The target is mannose-6-phosphate isomerase from Bacillota: MIRKAIEMIVDVHSEFLGGKGTLVNTHFLDKQNSAGTGRLFVKSTLSPGSSIGYHTHKGDLEVYYILSGKALVSDNGKESILEAGDSIYTPNGSSHSIENVGEVDLEYVALILFDRESV

The starting design is a 92-residue minibinder: GKPPEYSVTITVPSPKNKEEIIEIYSSVLAAADKAMEKFKDNPSLFNQFAKSKPVLIKIAKEKLKLAGGSLKELKKVEPNPLYYKIKVEKLQ

Predicted starting complex, target first:
Amino acid sequence: MIRKAIEMIVDVHSEFLGGKGTLVNTHFLDKQNSAGTGRLFVKSTLSPGSSIGYHTHKGDLEVYYILSGKALVSDNGKESILEAGDSIYTPNGSSHSIENVGEVDLEYVALILFDRESV
Amino acid sequence: GKPPEYSVTITVPSPKNKEEIIEIYSSVLAAADKAMEKFKDNPSLFNQFAKSKPVLIKIAKEKLKLAGGSLKELKKVEPNPLYYKIKVEKLQ
Repeated sequence: MIRKAIEMIVDVHSEFLGGKGTLVNTHFLDKQNSAGTGRLFVKSTLSPGSSIGYHTHKGDLEVYYILSGKALVSDNGKESILEAGDSIYTPNGSSHSIENVGEVDLEYVALILFDRESV
Repeated sequence: GKPPEYSVTITVPSPKNKEEIIEIYSSVLAAADKAMEKFKDNPSLFNQFAKSKPVLIKIAKEKLKLAGGSLKELKKVEPNPLYYKIKVEKLQ
């Protein structure tokens, strides 16, 4: 199944999970097509100063992979600056946040897989 | 900081061509304007819809550019609920 860029489903979130500003998710794979393996595979866009609030993953894990821009992430309270090519992995039970601390849009890939021990 | 009282999510369905981009984005922008008028006495909700408008315009501009169009093709319309979903959740 091929999706052209104009055809992708988009959602716009305001102050997501207690964050600031707006989050745009452009969906590569929606939950119905993940065959129960995960619930999120998107390109995320945060405008300057926007953020996703600090939150804990329960039953799943998340990876961010930075495409462009400048992110301040919290990894269980440890802060770091991420730029293009950098990633953060948040396992089940861990907490994180992400904020655009740059002057241009922050774009990154976000992937959430369900935390399953075995088949 | 203060936690937000509401979470707002605006979902825009998949357009197939330039004409659908025009119809969908003209409608969702009109819906955001109506929401701002409806919630003018609720600053928390008003501001969330006001912040979403420039973002929706930017998305529309990018999609129209890819489809060979421009923002000048967007129209003033009555909102059509087939062209968007708005979810408002009270937090806490």

The site runs from a target helix carrying A5, I6 and E7, along a strand from V10 to S14, into a loop containing E15 and L17. It also takes in the target strand residues T22 and V24. The binder lays its first strand alongside target V10 to S14 and brings its second helix against the adjoining surface.

All structures and binding effects described here are computed, not measured in a laboratory. Each mutant is compared with the template, the best design so far, which at first is the starting design.

## I59F/K63G

What follows from I59F/K63G, both in the binder's second helix?

Computed binding goes down. Binder K63 hydrogen-bonds to the backbone of target A5, I6 and M8 and rests against I6, whereas glycine only grazes I6. Binder F59 keeps the contact with target V24 and adds V10. The missing hydrogen bonds are the likelier cause, though the two mutations are not tested separately.

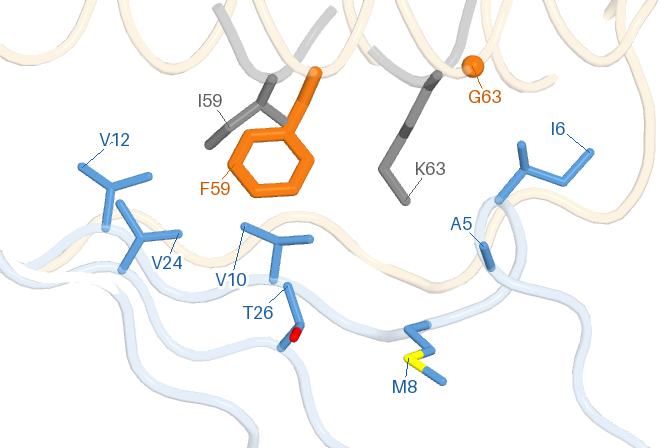
Binder K63G and I59F near target A5, I6, M8, V10 and V24, with old side chains gray, new ones orange and target residues blue. Throughout, dashed lines are the polar contacts of just the one model drawn; the text follows the consensus of the predictions, so the two can differ.

## Y6L/K58N

How does the binder fare with Y6L/K58N, in its first strand and second helix?

The pair is expected to enhance affinity and becomes the template. Binder L6 brushes target E15, where tyrosine had no lasting contact, and binder Q48 settles against E15 too. Yet two salt bridges disappear, binder K58 to target D105 and binder K51 to target E15. The contacts do not readily explain the gain.

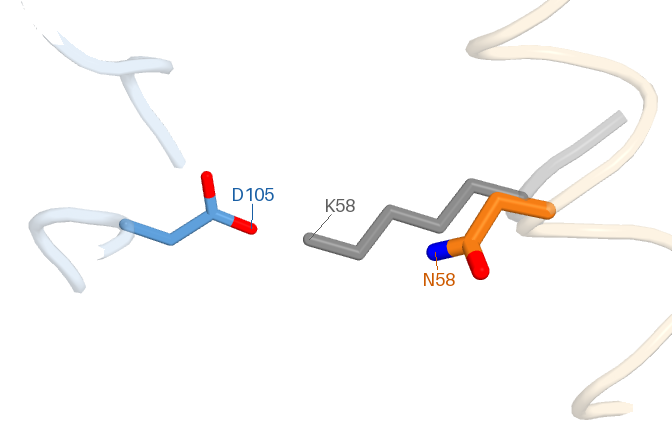
Binder K58N with target D105.

## V8T/T11N

What does V8T/T11N do in the binder's first strand?

It brings a predicted gain, and both mutations join the template. Binder position 8 keeps its backbone hydrogen bond with target S14, and position 11 still hydrogen-bonds to target D11. Binder S7 trades a bond to the target S14 backbone for packing against E15. Threonine offers valine's strand-friendly branching with more polarity, but these modest differences leave the cause unclear.

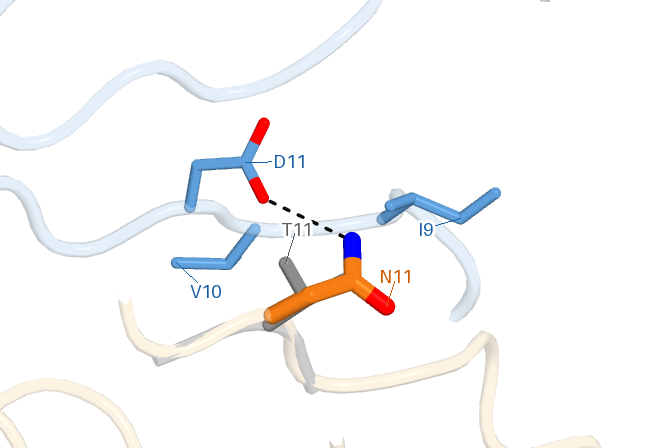
Binder T11N beside target I9, V10 and D11.

## N11V/S14D

What is the effect of N11V/S14D, in the binder's first strand and the following loop?

The calculation disfavors it. Binder V11 cannot make asparagine's hydrogen bond to target D11. Binder D14 gives up serine's bond to the target E7 backbone, instead forming a salt bridge with target R3 and lying against E7 and I9. The new contacts apparently fail to repay the lost hydrogen bonds.

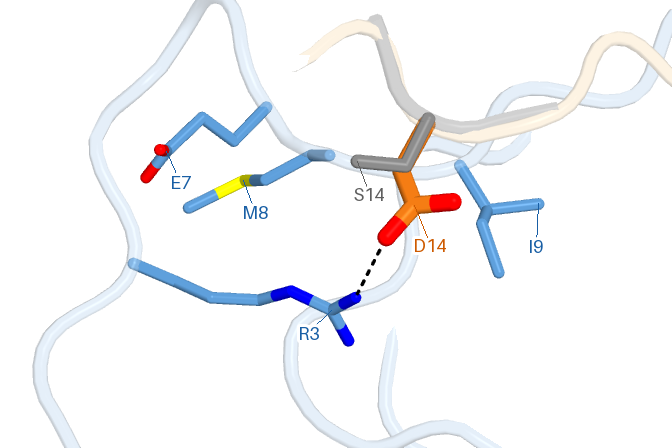
Binder S14D among target R3, E7, M8 and I9.

## K63N/A67P

How does the design respond to K63N/A67P in its second helix?

Computed binding goes down sharply. Binder N63 still meets target I6, but the shorter side chain makes none of lysine's bonds to the target backbone. Binder P67 loses alanine's light touch on I6, and binder L66 also comes away from I6. Proline lacks the amide hydrogen a helix uses, so local distortion may compound the loss.

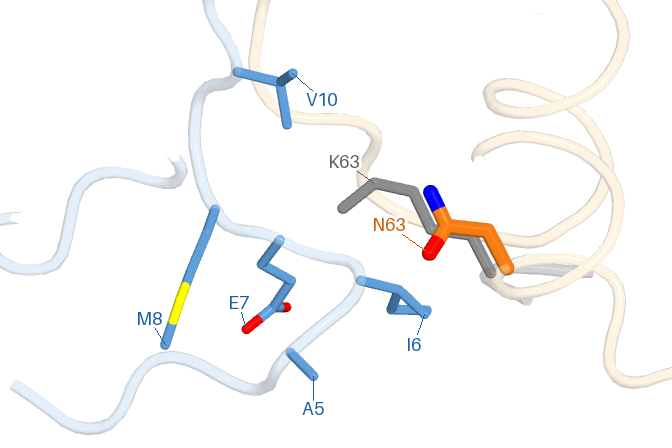
Binder K63N with target A5, I6, E7 and M8.

## K51R/V55A

What happens with K51R/V55A, earlier in the same binder helix?

Predicted affinity is about the same, and the template stays. Binder K51 only skims target T22, while arginine forms a salt bridge with target E15. Binder A55 retains just a trace of valine's packing against target V12 and T22. The two effects may cancel, or both may be small.

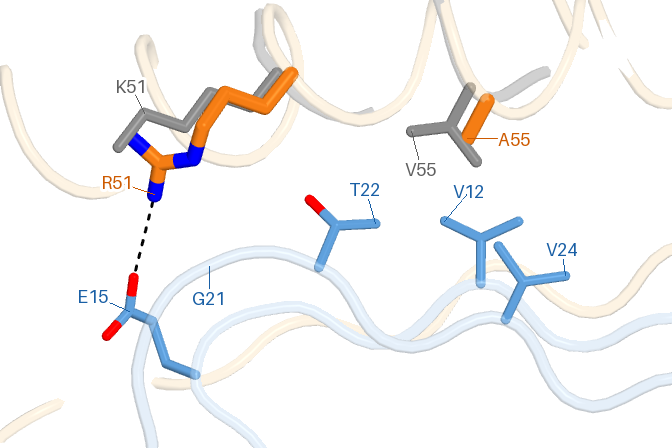
Binder V55A and K51R near target V12, E15, T22 and V24.

## V55A/N58K

What if that alanine has a different partner, in V55A/N58K?

Computed binding again holds level, and neither mutation is kept. Binder A55 loosens the contact with target V12 and T22, while binder K58 restores the salt bridge to target D105. The backbone of binder Q48 also bonds to target S14. Since an earlier mutant improved while losing the D105 bridge, that bridge seems dispensable.

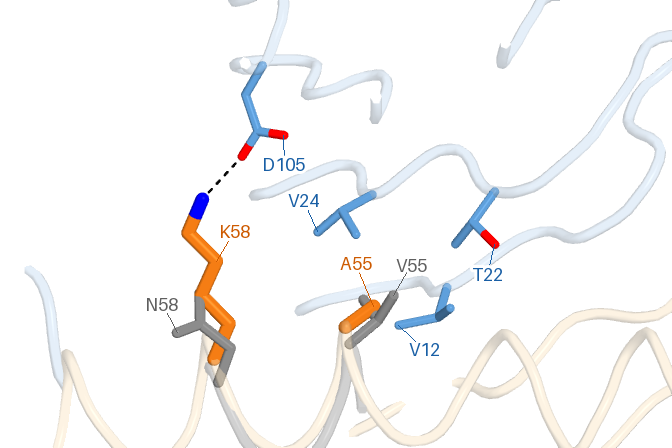
Binder V55A and N58K with target V12, T22, V24 and D105.

## E5V/L6F

What comes of E5V/L6F, near the binder's N-terminus?

The calculation shows no real preference, so the template stands. Neither glutamate nor valine at binder loop position 5 holds a contact with the target. Binder F6, like leucine, only brushes target E15. These hydrophobic side chains appear to find little target surface to cover.

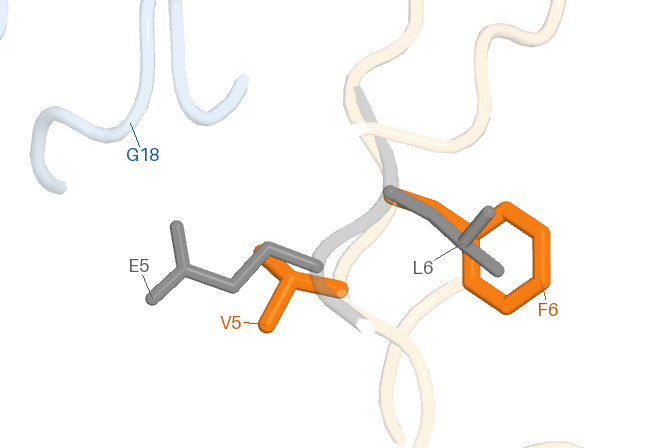
Binder L6F and E5V with target G18.

## L6K/I10W

How does L6K/I10W, in the binder's first strand, compare with the template?

It is expected to reduce affinity. Binder K6 loses the faint contact with target E15 and forms no salt bridge. Binder W10 preserves the backbone bond to target V12 and adds packing there, but binder T9 parts from target D11. The bulky indole may disturb the strand's fit, although the lysine could also contribute.

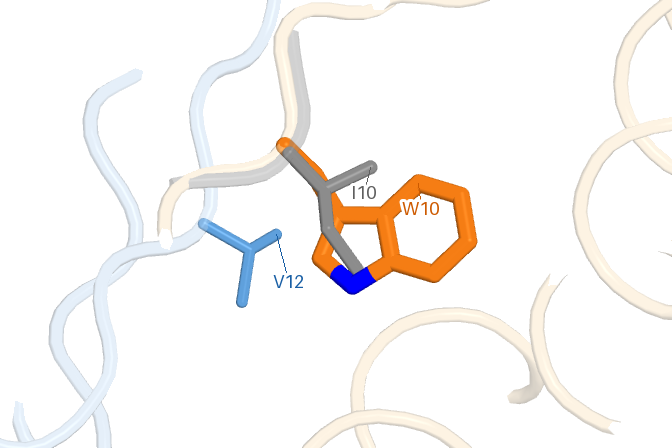
Binder I10W beside target V12.

## Q48L/A67F

What results from Q48L/A67F, far apart along the binder's second helix?

The result is a large predicted loss. Binder L48 retains glutamine's packing against target S14 and E15 and adds a backbone bond to S14, while binder K51 and S52 gain polar contacts with the same pair. Binder F67 presses on target I6, but binder K63 loses both its I6 contact and its bond to the target M8 backbone, and binder I59 leaves target V10. The ring may crowd this region at a cost exceeding the gains.

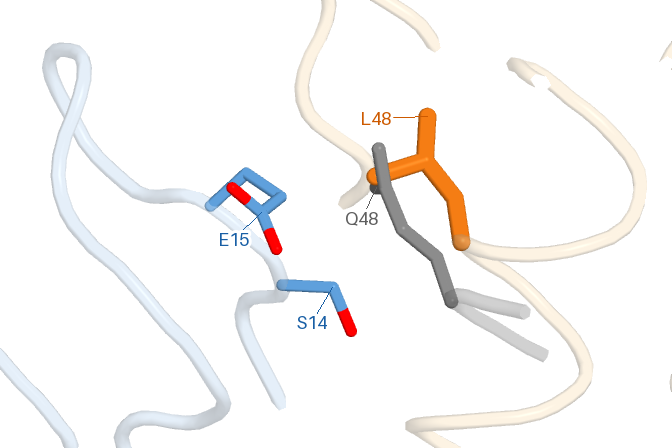
Binder Q48L with target S14 and E15.

## V12F/K51Y

What do the aromatic residues of V12F/K51Y do in the binder's first strand and second helix?

Computed binding goes down. Binder F12 lies against target V10, D11 and V12 but loses valine's backbone hydrogen bond to V10. Binder T9 and N11 let go of target D11, and binder P15 of target I6. Binder Y51 merely skims target T22, as lysine did, so disrupted strand pairing is the likelier explanation.

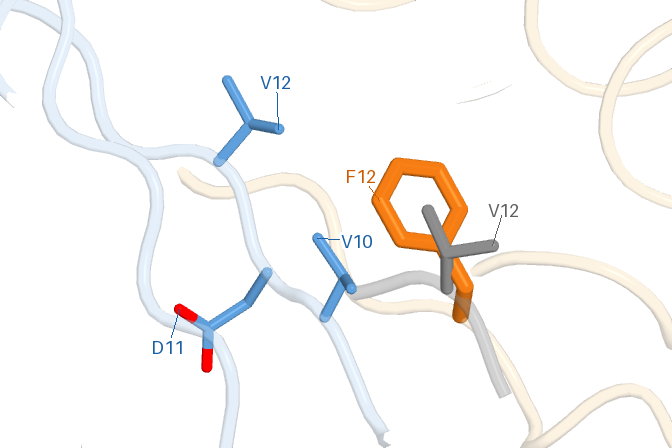
Binder V12F alongside target V10, D11 and V12.

## N11H/K63R

Where does N11H/K63R, in the same strand and helix, leave the design?

Predicted binding is essentially unchanged, and the template is retained. Binder H11 preserves the hydrogen bond to target D11. Binder R63 still rests on target I6 and bonds to the backbone of I6 and M8, though no longer A5. Both replacements seem able to do most of the original work.

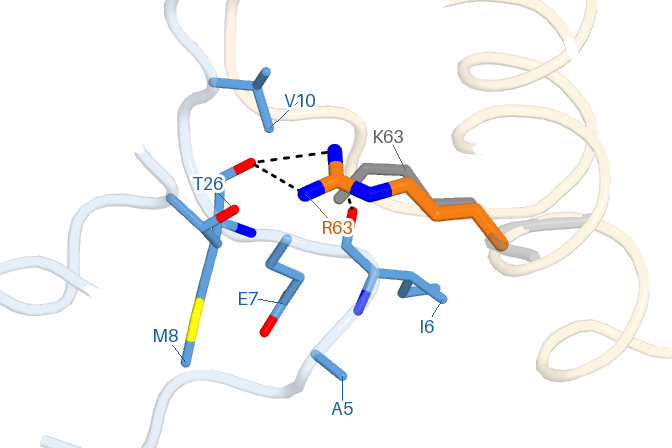
Binder K63R near target A5, I6, E7 and M8.

## E5R/A67M

How does the calculation treat E5R/A67M, in the binder's opening loop and second helix?

It is neither favored nor disfavored, and is not carried forward. Unlike glutamate, binder R5 engages the target, with a salt bridge to E15, hydrogen bonds to the G18 and G19 backbone, and packing against G18. Binder M67 meets target I6 more fully than alanine does. The cost of ordering flexible side chains and stripping water from charges may offset these additions.

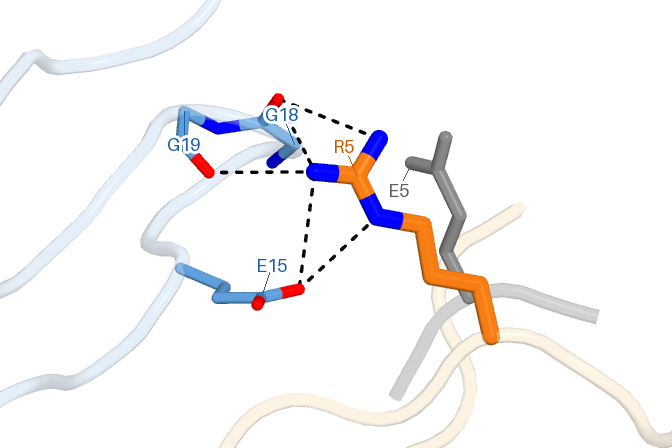
Binder E5R with target E15, G18 and G19.

## Y25L/L56A

What is expected of Y25L/L56A, in the binder's first and second helices?

It is expected to reduce affinity greatly. Binder L25 loses tyrosine's slight contact with target V10, and binder A56 loses leucine's packing against target V12. The binder shifts, and its T8 no longer pairs with the target S14 backbone, although its E5 and S7 find new contacts. The larger side chains probably help seat the helices, whether through the interface or the binder's own core.

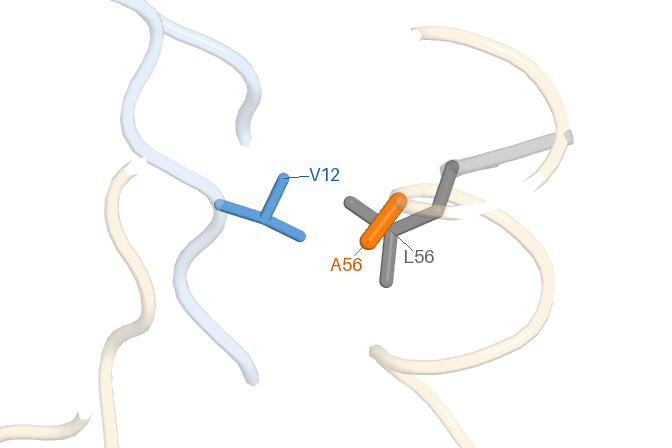
Binder L56A with target V12.

## T8V/I59K

What happens when T8V/I59K restores a binder strand residue and puts a charge in the second helix?

There is a predicted loss. Binder V8 keeps the backbone bond with target S14. Binder K59 still touches target V10 but loses V24 and sits near the like charge of target K43. A lysine on this hydrophobic patch plausibly costs binding, though T8V also undoes part of an earlier favored pair.

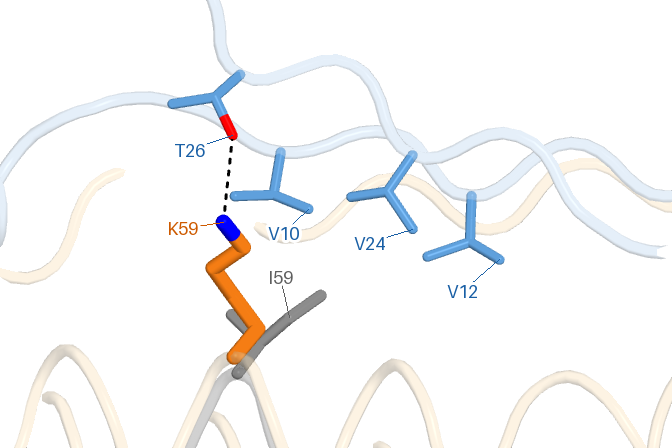
Binder I59K among target V10, V12, V24 and T26.

## S7Q/T8Y

How do the adjacent mutations S7Q/T8Y fare in the binder's first strand?

The calculation strongly disfavors them. Binder Q7 exchanges serine's packing against target E15 for glancing contacts from S14 to L17. Binder Y8 keeps its backbone pairing with target S14 and adds contacts there, but binder V55 and L56 both lose target V12. The large ring may wedge the helix away from the target strand.

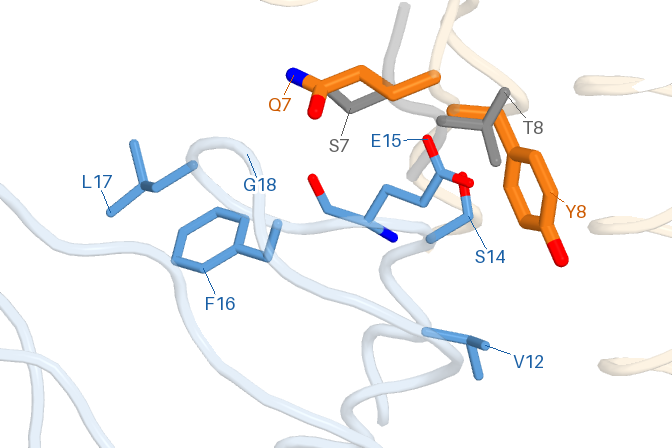
Binder T8Y and S7Q near target V12, S14, E15, F16 and L17.

## S7D/K51A

What does S7D/K51A do in the binder's first strand and second helix?

Computed binding goes down. Binder D7 hydrogen-bonds to the target L17 backbone but no longer lies against E15, and binder T9 loses target D11. Binder A51, like lysine, hardly meets target T22. Adding a negative charge and removing a positive one near target E15 may be unfavorable, but neither mutation is isolated.

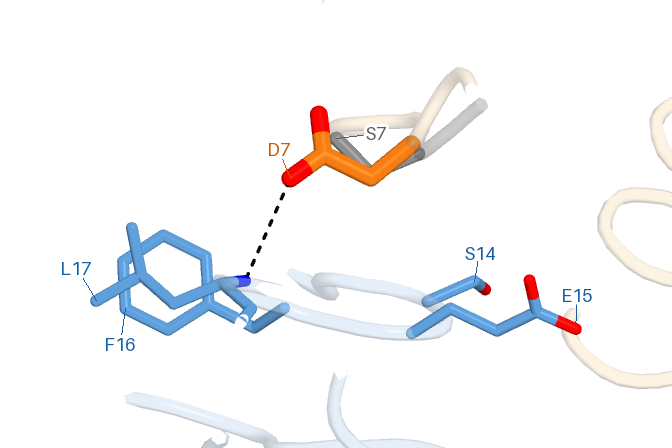
Binder S7D with target S14, E15, F16 and L17.

## What the target wants

The best design carries Y6L/V8T/T11N/K58N. Its computed binding is far better than that of the starting design, and its interface is modelled with confidence.

Its sequence is: GKPPELSTTINVPSPKNKEEIIEIYSSVLAAADKAMEKFKDNPSLFNQFAKSKPVLINIAKEKLKLAGGSLKELKKVEPNPLYYKIKVEKLQ

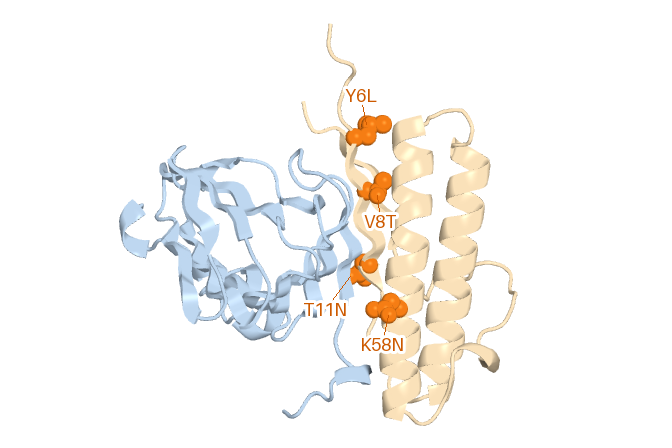
The whole final complex, with the target pale blue, the binder pale orange and side chains that differ from the start as orange spheres.

The predictions favor a binder strand that pairs backbone to backbone with the target, joining binder T8, I10 and V12 to target S14, V12 and V10 respectively. Compact, branched side chains suit these binder positions, and every mutant with an aromatic ring at one of them is disfavored. Binder position 11 appears to suit a hydrogen-bonding partner for target D11, such as asparagine or histidine, and position 7 a small neutral serine.

On the second helix, the predictions favor hydrophobic binder L56 and I59 over target V10, V12 and V24, with binder L66 against target I6. Binder position 63 does best with a long hydrogen-bond donor, lysine or arginine, that reaches the backbone at the end of the target helix. Extra salt bridges from binder positions 5, 51 and 58 bring no evident predicted benefit.

Because the mutations come in pairs, single-position advice remains an inference. The calculations argue against shortening binder residue 56 or 63, and against lysine at 59, aspartate at 7 or 14, and proline or phenylalanine at 67. They favor preserving the strand pairing and the seating of the helix over adding contacts at their expense.